User: The target is a CHY-type domain-containing protein, and the binder is an antibody Fv.

Target: MKLFLFQGKKIEKKRSEKSVIVKGLDLDIHTRCRHYAAQRDIIAIKFKCCDTYFACFECHEEIADHPSLVWNKEERNTTAVLCGSCSHQLTIQEYMDSKNYCPKCHSAFNPGCQNHYHLYFGS

Starting design: VH: EVQLVQSGAEVKKPGSSVKVSCKASGGTFSKSIFSWVRQAPGQGLEWMGAILVINGYTNYAQKFQGRVTITADESTSTAYMELSSLRSEDTAVYYCARASEGTFALEYWGQGTLVTVSS VL: NFMLTQPHSVSESPGKTVTISCTRSSGKIRRKLLQWYQQRPGSAPTTVIYEASKRPSGVPDRFSGSIDSSSNSASLTISGLKTEDEADYYCQSIDLGGDIYIFGGGTKLTVL

In silico complex, binder last:
């Protein structure tokens, strides 16, 4: 894993098996970050504005030099969610239908993330 | 139109528990996020916790962890907050509040329930 | 968790403009996470500003909000001040590292 410092912040890039890069602060191997480090905090989100996976909204806002853009409802077939446990990628719709489990490896996602959907996905 | 109607005032003894109800009408109960916020006399607003009704996920402020339980009953469209091991400093007005869809704003508030803890 | 600090009280005359500040102690203040509530005596709070600067339906346009990134603070501004604006005002944000709602200590606005 290659450590990348940005504006005095410690930025860790975690490489998936298929060369998918995830950005965030204090990342672990399951894409947990400084802001969400619980056992089930294992998803990363691709941001529309930069086509880049970040561990969470706050990681994007601290690292990026631009405001976030949300995916609109018509874009929900876009692959934009990554399971940090097995590196499986989901469309937004597949993630919303997943009932908080990875469809490939069955690792549990944090159900509290539904409280934040509007930060990433439009209604 | 969303309306939240809470149960009536209660007088409790130290060491007991209280369970406040919040009956919701309007909107879609199953997609709701309900917060509980209290206000001691002459004091500010204090967030206690919330429930995401669709999956039952609860989240509590550290101060109340272990003493508060927030639940929801879809069949009656009612959210509940139970606070145990009551003390005099738990005397407060307890509000339920529902977040606006698509924001974190608490747009809909119940009328408040006064809980008085005295011997 | 961070704290949100507000002045304890502010006062101003009818027709004038008042500004109430809300300073975040740690971590960067975020417009999408910042709300203002009004609470009149004996009543439940009501939302007057959400997402730092947006007004709910029914809130007069003399209520406005802003963020100052350099001071890590938000401001609620009430112009054309009316006696009915006399209330307590709370800012509120979210600590996303646990989805914890944080309220400021509140500001008592007196209209003299």
């Amino acid at each position: 894993m290659k450590l990348f410092l940005f504006q005095g912040k410690k930025i860790e890039k975690k490489r998936s098996e298929k060369s998918v890069i995830v950005k965030g602060l204090d990342l672990d191997i399951h894409t947990r970050c400084r802001h969400y480090a619980a056992q089930r905090d294992i998803i990363a989100i691709k941001f529309k504005c930069c086509d880049t996976y970040f561990a969470c909204f706050e990681c994007h806002e601290e690292i990026a030099d631009h405001p976030s853009l949300v995916w609109n409802k018509e874009e929900r077939n876009t692959t934009a969610v990554l399971c940090g446990s097995c590196s499986h990628q989901l469309t937004i719709q597949e993630y919303m239908d997943s009932k908080n489990y990875c469809p490939k490896c069955h690792s549990a996602f944090n159900p509290g993330c539904q409280n934040h959907y509007h930060l990433y996905f439009g209604s | 139109e969303v309306q939240l109607v809470q149960s009536g005032a209660e007088v409790k003894k130290p060491g007991s528990s209280v369970k406040v109800s919040c009956k919701a009408s309007g909107g879609t109960f199953s997609k709701s996020i309900f917060s509980w916020v209290r206000q001691a006399p002459g004091q500010g607003l204090e967030w206690m916790g919330a429930i995401l009704v669709i999956n039952g996920y609860t989240n509590y402020a550290q101060k109340f962890q272990g003493r508060v339980t927030i639940t929801a009953d879809e069949s009656t469209s009612t959210a509940y907050m139970e606070l145990s091991s009551l003390r005099s400093e738990d005397t407060a007005v307890y509000y339920c509040a529902r977040a606006s869809e698509g924001t974190f704003a608490l747009e809909y508030w119940g009328q408040g329930t006064l809980v008085t803890v005295s011997s | 968790n961070f704290m949100l600090t507000q002045p304890h009280s502010v006062s101003e005359s009818p027709g004038k403009t008042v500004t109430i500040s809300c300073t975040r102690s740690s971590g960067k203040i975020r417009r999408k996470l910042l709300q203002w509530y009004q609470q009149r005596p004996g009543s439940a709070p009501t939302t007057v500003i959400y997402e730092a600067s947006k007004r709910p339906s029914g809130v007069p346009d003399r209520f406005s909000g802003s963020i100052d990134s350099s001071s890590n603070s938000a401001s609620l501004t009430i112009s054309g001040l009316k006696t009915e604006d006399e209330a307590d005002y709370y800012c509120q944000s979210i600590d996303l590292g646990g989805d914890i709602y944080i309220f400021g200590g509140g500001t008592k606005l007196t209209v003299l």

Where is the site?

Advisor: It spans target helices around Phe57–Glu62 and Pro111–Leu119, plus nearby loop residues such as Tyr36. All structures and outcomes here are computed predictions, untested by experiment. Numbering is sequential along each chain; binder residues are marked VH or VL, and unmarked ones are the target's.

User: How does the mutant with VH G102P and VH F104R fare?

Advisor: VH Gly102 grazes His118, while VH Phe104 rests against Asn115, His116, His118 and Leu119. The pair ranks worse than the start. No reliable pose emerges, and neither replacement can be blamed alone.

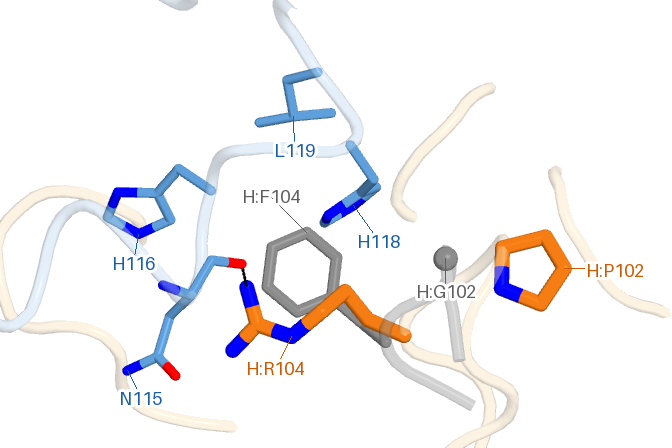
VH G102P and F104R, with old side chains gray, new ones orange, and target Asn115, His116, His118 and Leu119 blue. Throughout, dashed lines are the polar contacts of just the one model drawn; the description keeps to bonds found in a majority of the models.

User: What about VH L52F with VL K32E?

Advisor: VH Leu52 touches Gln114, and VL Lys32 touches Leu119. Predicted binding is reduced. The pose is uncertain; added bulk or reversed charge could be responsible.

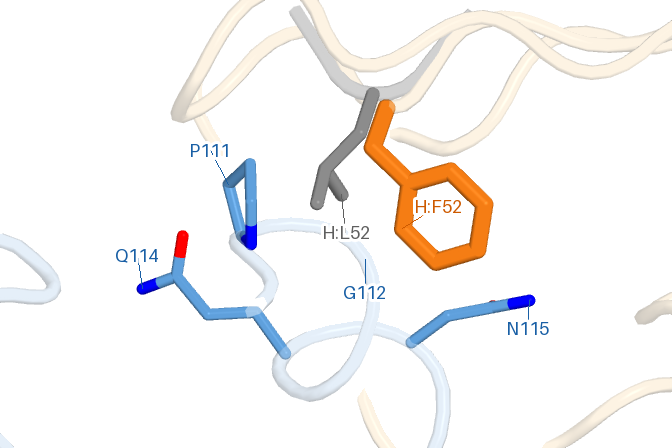
VH L52F, overlaid on the earlier pose, near Pro111, Gly112, Gln114 and Asn115.

User: And VL D99Y?

Advisor: VL Asp99 hydrogen-bonds to Tyr36 and His116. Replacing it is predicted to be harmful. The new contacts are unclear, but a large ring probably cannot reproduce the compact carboxylate's bonds.

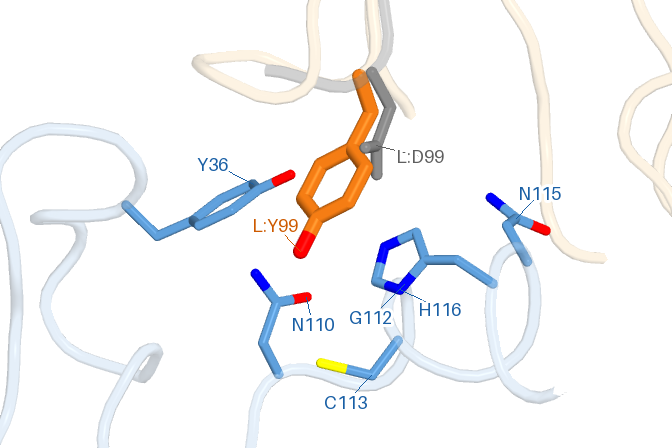
VL D99Y near Tyr36, Asn115 and His116.

User: What do VH N55Y and VL R30N do together?

Advisor: VH Asn55 hydrogen-bonds to Gln114 and the Pro111 backbone; VL Arg30 forms a salt bridge with Glu58 and touches Glu61. The mutant underperforms in silico. It has no dependable pose, and disrupting either set of polar contacts might explain the loss.

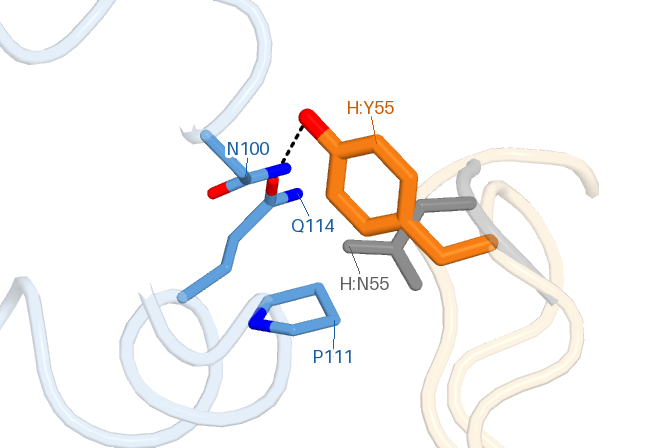
VH N55Y near Asn100, Pro111 and Gln114.

User: And VH Y57N with VL L96M?

Advisor: VH Tyr57 covers Pro111 and Gly112. VL Leu96 nestles against Tyr36, Phe57 and Leu119, with its backbone hydrogen-bonded to Tyr36. This mutant is expected to be a weaker binder. Its placement is too uncertain to show why.

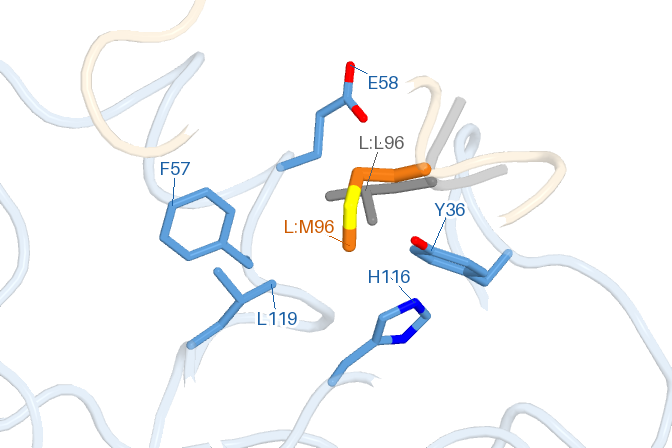
VL L96M near Tyr36, Phe57 and Leu119.

User: What happens with VH N55W?

Advisor: This replaces the asparagine bonded to Pro111 and Gln114. Predicted binding is improved, making this mutant the current lead. Tryptophan keeps a hydrogen bond to Gln114 and lies against the target's Lys99, Asn100 and Pro111, although VH Tyr57 loses its Pro111 contact. The indole probably helps by covering more surface while still offering a hydrogen-bond donor.

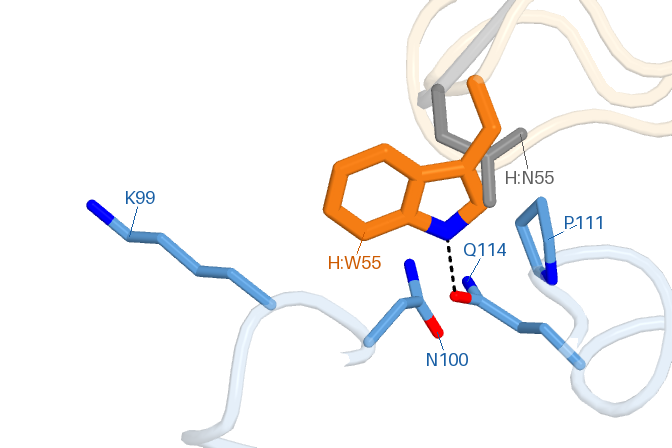
VH N55W near target Lys99, Asn100, Pro111 and Gln114.

User: What if VH L52E is added?

Advisor: VH Leu52 leans on Gln114. The mutant ranks far worse than the current lead. No trustworthy pose results, but partly burying a charge here may be costly.

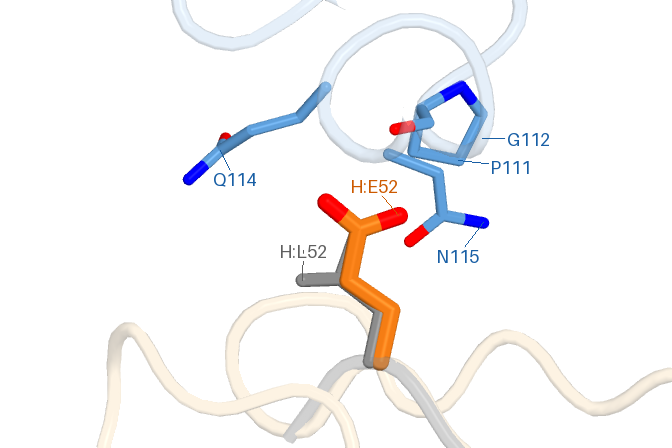
VH L52E, overlaid on the earlier pose, near Pro111, Gly112, Gln114 and Asn115.

User: How about VH L52I with VL I94V?

Advisor: VH Leu52 again starts against Gln114, while VL Ile94 has no consistent target contact. The pair outperforms the current lead in silico, and both are kept. VH Ile52 reaches Gly112, Gln114 and Asn115; VL Val94 makes no lasting contact. VH Tyr57 regains Pro111, and Asn115 now sits against VL Asp99 instead of VH Ile33. Isoleucine's branching may fit this helix better, though its contribution is not isolated.

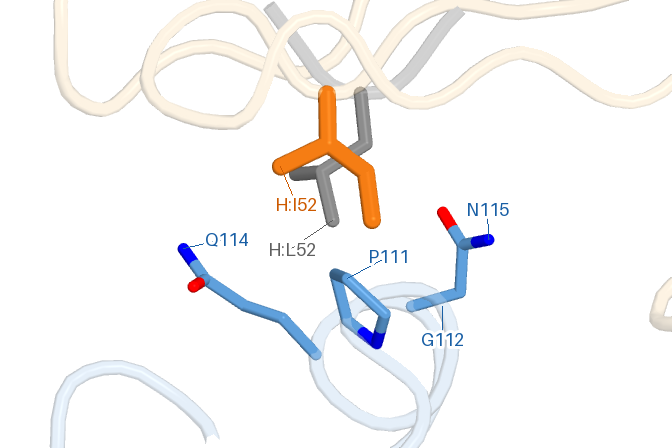
VH L52I near Gly112, Gln114 and Asn115.

User: And VH A99K with VL L34V?

Advisor: Neither VH Ala99 nor VL Leu34 steadily touches the target. The mutant is expected to be a much stronger binder and becomes the current lead. VH Lys99 hydrogen-bonds to His118, while VL Val34 gains no stable contact. Lysine's reach plausibly helps, but the valine could contribute indirectly by shaping the loops.

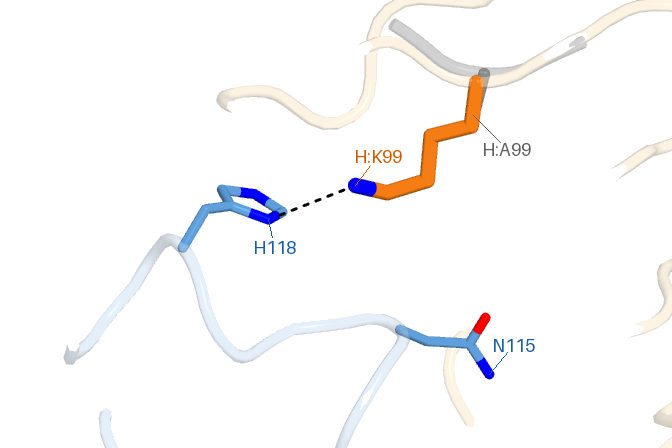
VH A99K near Asn115 and His118.

User: What comes of VH I33H with VH T103H?

Advisor: VH Ile33 now only brushes Gln114 and Asn115, and VH Thr103 skims His118. Predicted binding is greatly reduced. Both histidines make marginal contact, and VL Asp99 loses Asn115, which hardly explains so large a drop.

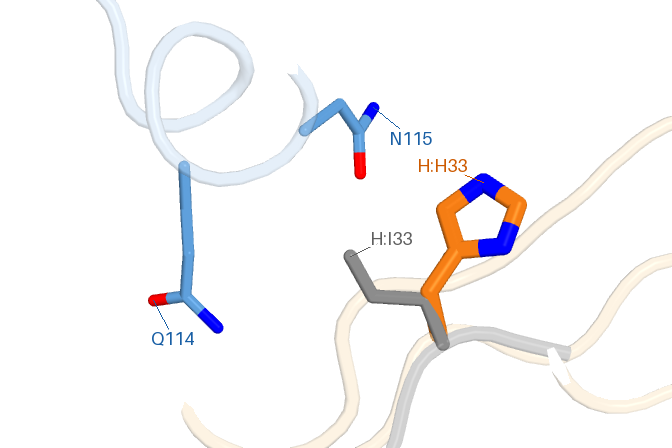
VH I33H near Gln114 and Asn115.

User: And VL R30Y?

Advisor: VL Arg30 pairs with Glu58 and rests on Glu61. The replacement ranks worse. Tyrosine touches Phe57 and Glu61, and VL Leu96 picks up Glu58, but the salt bridge is gone. This acidic patch seems to prefer a positive charge.

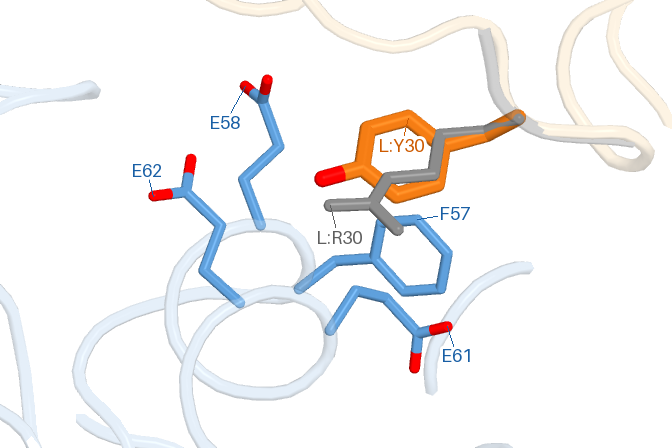
VL R30Y near Phe57, Glu58, Glu61 and Glu62.

User: What does VH T103H do alone?

Advisor: VH Thr103 scarcely reaches His118. Predicted binding is essentially unchanged, so the current lead stays. Histidine is just as peripheral, suggesting that the earlier pair suffers from VH I33H or from the combination.

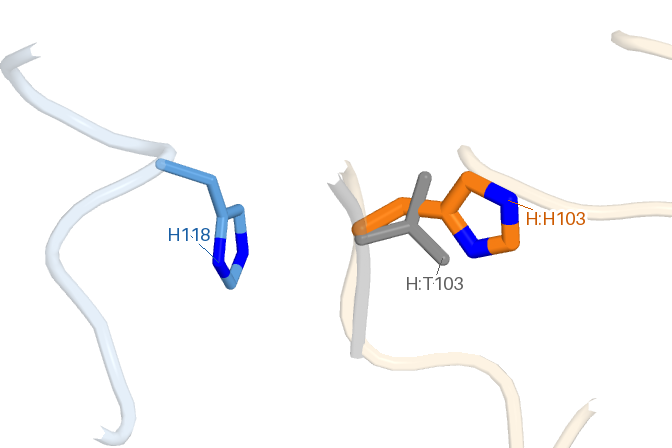
VH T103H near His118.

User: How about VL L96R with VL G97A?

Advisor: VL Leu96 sits against Tyr36, Phe57 and Leu119, while VL Gly97 grazes His35 and Tyr36. The mutant underperforms badly in silico. VL Ala97 gains packing and backbone hydrogen bonds with Tyr36 and His116, but VL Arg96 only skims Tyr36, and VL Asp99 trades both its hydrogen bonds for one to Asn115. A charge probably suits this hydrophobic patch poorly, though losing glycine could also reshape the loop.

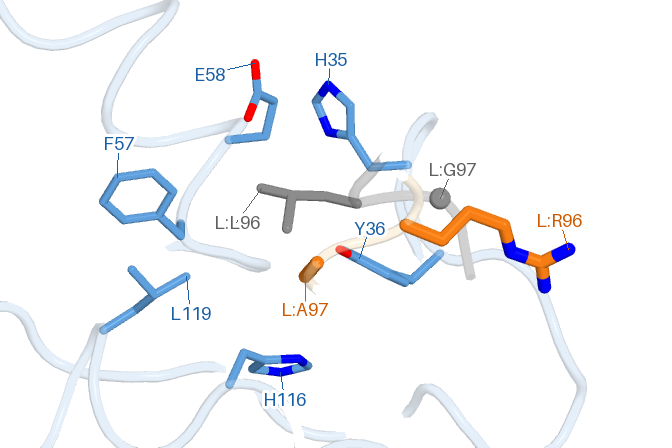
VL L96R and G97A near Tyr36, Phe57, His116 and Leu119.

User: And VH F104L?

Advisor: In the current lead, VH Phe104 lies against His116, His118 and Leu119. Leucine is predicted to be very harmful. It retains only His118, adding a backbone hydrogen bond there, while VL Asp99 loses its Tyr36 bond and His116 packing. The broad ring likely fills this spot and supports neighboring contacts.

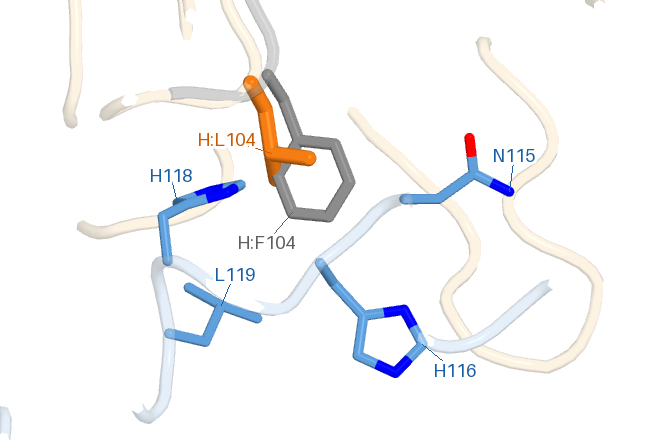
VH F104L near His116, His118 and Leu119.

User: What if VH T103S accompanies VH F104L?

Advisor: VH Thr103 brushes His118, beside the ring spanning His116, His118 and Leu119. The pair ranks worse than the current lead. Serine stays marginal, leucine again holds only His118, and VL Asp99 suffers the same losses. VL Lys32 gains a hydrogen bond to Ser68, and VL Leu33 meets Phe57 and Leu119, perhaps partly offsetting the missing ring.

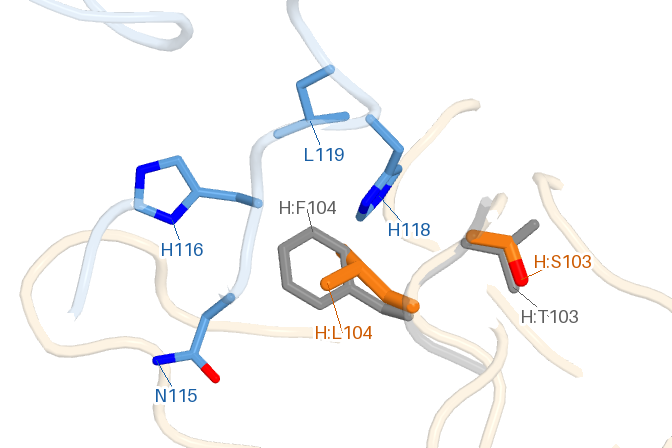
VH T103S and F104L near His116, His118 and Leu119.

User: What about VH I33S?

Advisor: VH Ile33 lies at the fringe of Gln114 and Asn115. Serine is predicted to be harmless but no better, and is not kept. It hydrogen-bonds to Asn115, and the VH Lys31 backbone bonds to Gln114. However, VH Lys99 switches from His118 to Asn115, which VL Asp99 releases, so gains and losses may cancel.

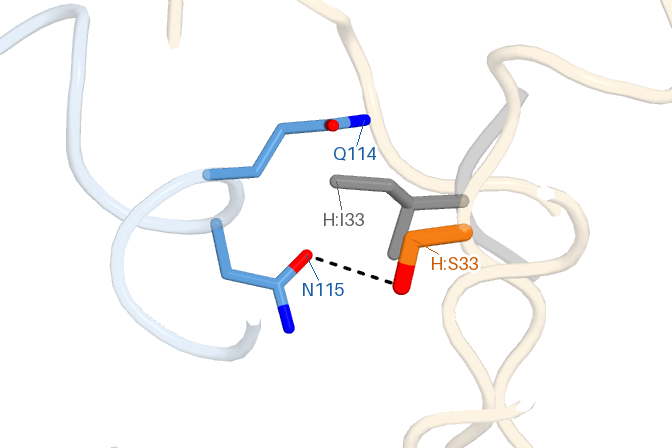
VH I33S near Gln114 and Asn115.

User: And VL L96V?

Advisor: VL Leu96 contacts Tyr36, Phe57 and Leu119. The mutant ranks about the same, leaving the current lead in place. Valine keeps the backbone bond and packing with Tyr36, exchanging the other contacts for His35 and Glu58. A smaller branched hydrophobe apparently suffices.

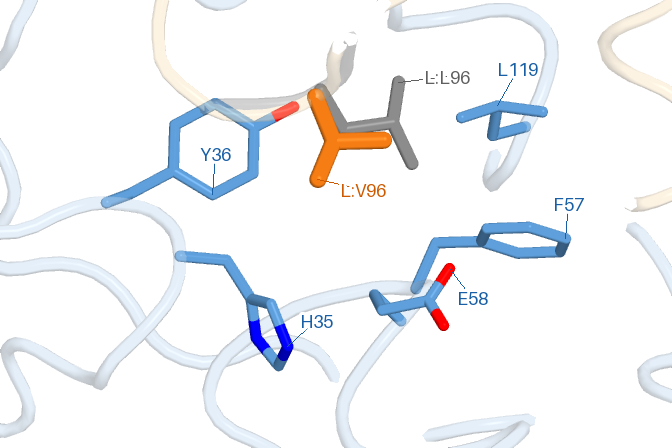
VL L96V near His35, Tyr36, Phe57, Glu58 and Leu119.

User: Which design is best overall?

Advisor: The one carrying VH L52I, N55W and A99K with VL L34V and I94V. Its predicted binding is greatly improved over the start, and its interface is modelled with confidence.

Final design: VH: EVQLVQSGAEVKKPGSSVKVSCKASGGTFSKSIFSWVRQAPGQGLEWMGAIIVIWGYTNYAQKFQGRVTITADESTSTAYMELSSLRSEDTAVYYCARKSEGTFALEYWGQGTLVTVSS VL: NFMLTQPHSVSESPGKTVTISCTRSSGKIRRKLVQWYQQRPGSAPTTVIYEASKRPSGVPDRFSGSIDSSSNSASLTISGLKTEDEADYYCQSVDLGGDIYIFGGGTKLTVL

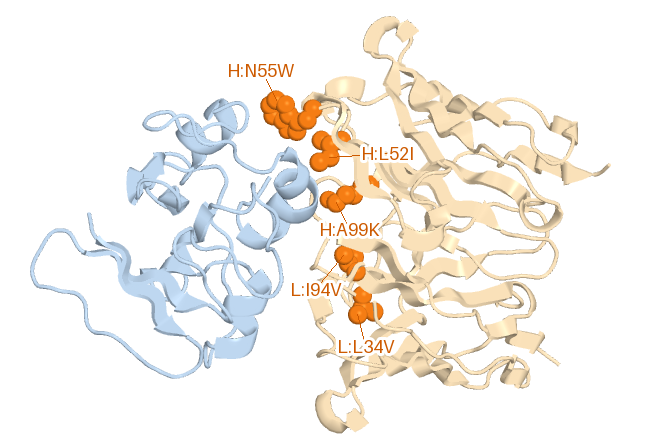
The final complex, with the target pale blue, the binder pale orange and changed side chains as orange spheres.

User: What does this target want from a binder?

Advisor: Along Pro111–Asn115, the predictions favor tryptophan at VH 55 for broad packing plus a hydrogen bond, and an aliphatic side chain at VH 52, beside VH Tyr57. Around His116–Leu119, they favor an aromatic ring at VH 104 and probably a long hydrogen-bond donor at VH 99, although that lysine appears only together with VL L34V. They also favor aspartate at VL 99 for Tyr36 and His116, leucine or valine at VL 96 against Tyr36, and a positive charge at VL 30 facing Glu58.

The predictions argue against glutamate at VH 52, leucine at VH 104, and tyrosine at VL 30 or VL 99. Arginine at VL 96 and histidine at VH 33 are suspect too, on evidence from paired replacements only. Extra hydrogen bonds need not improve predicted binding when they displace existing contacts.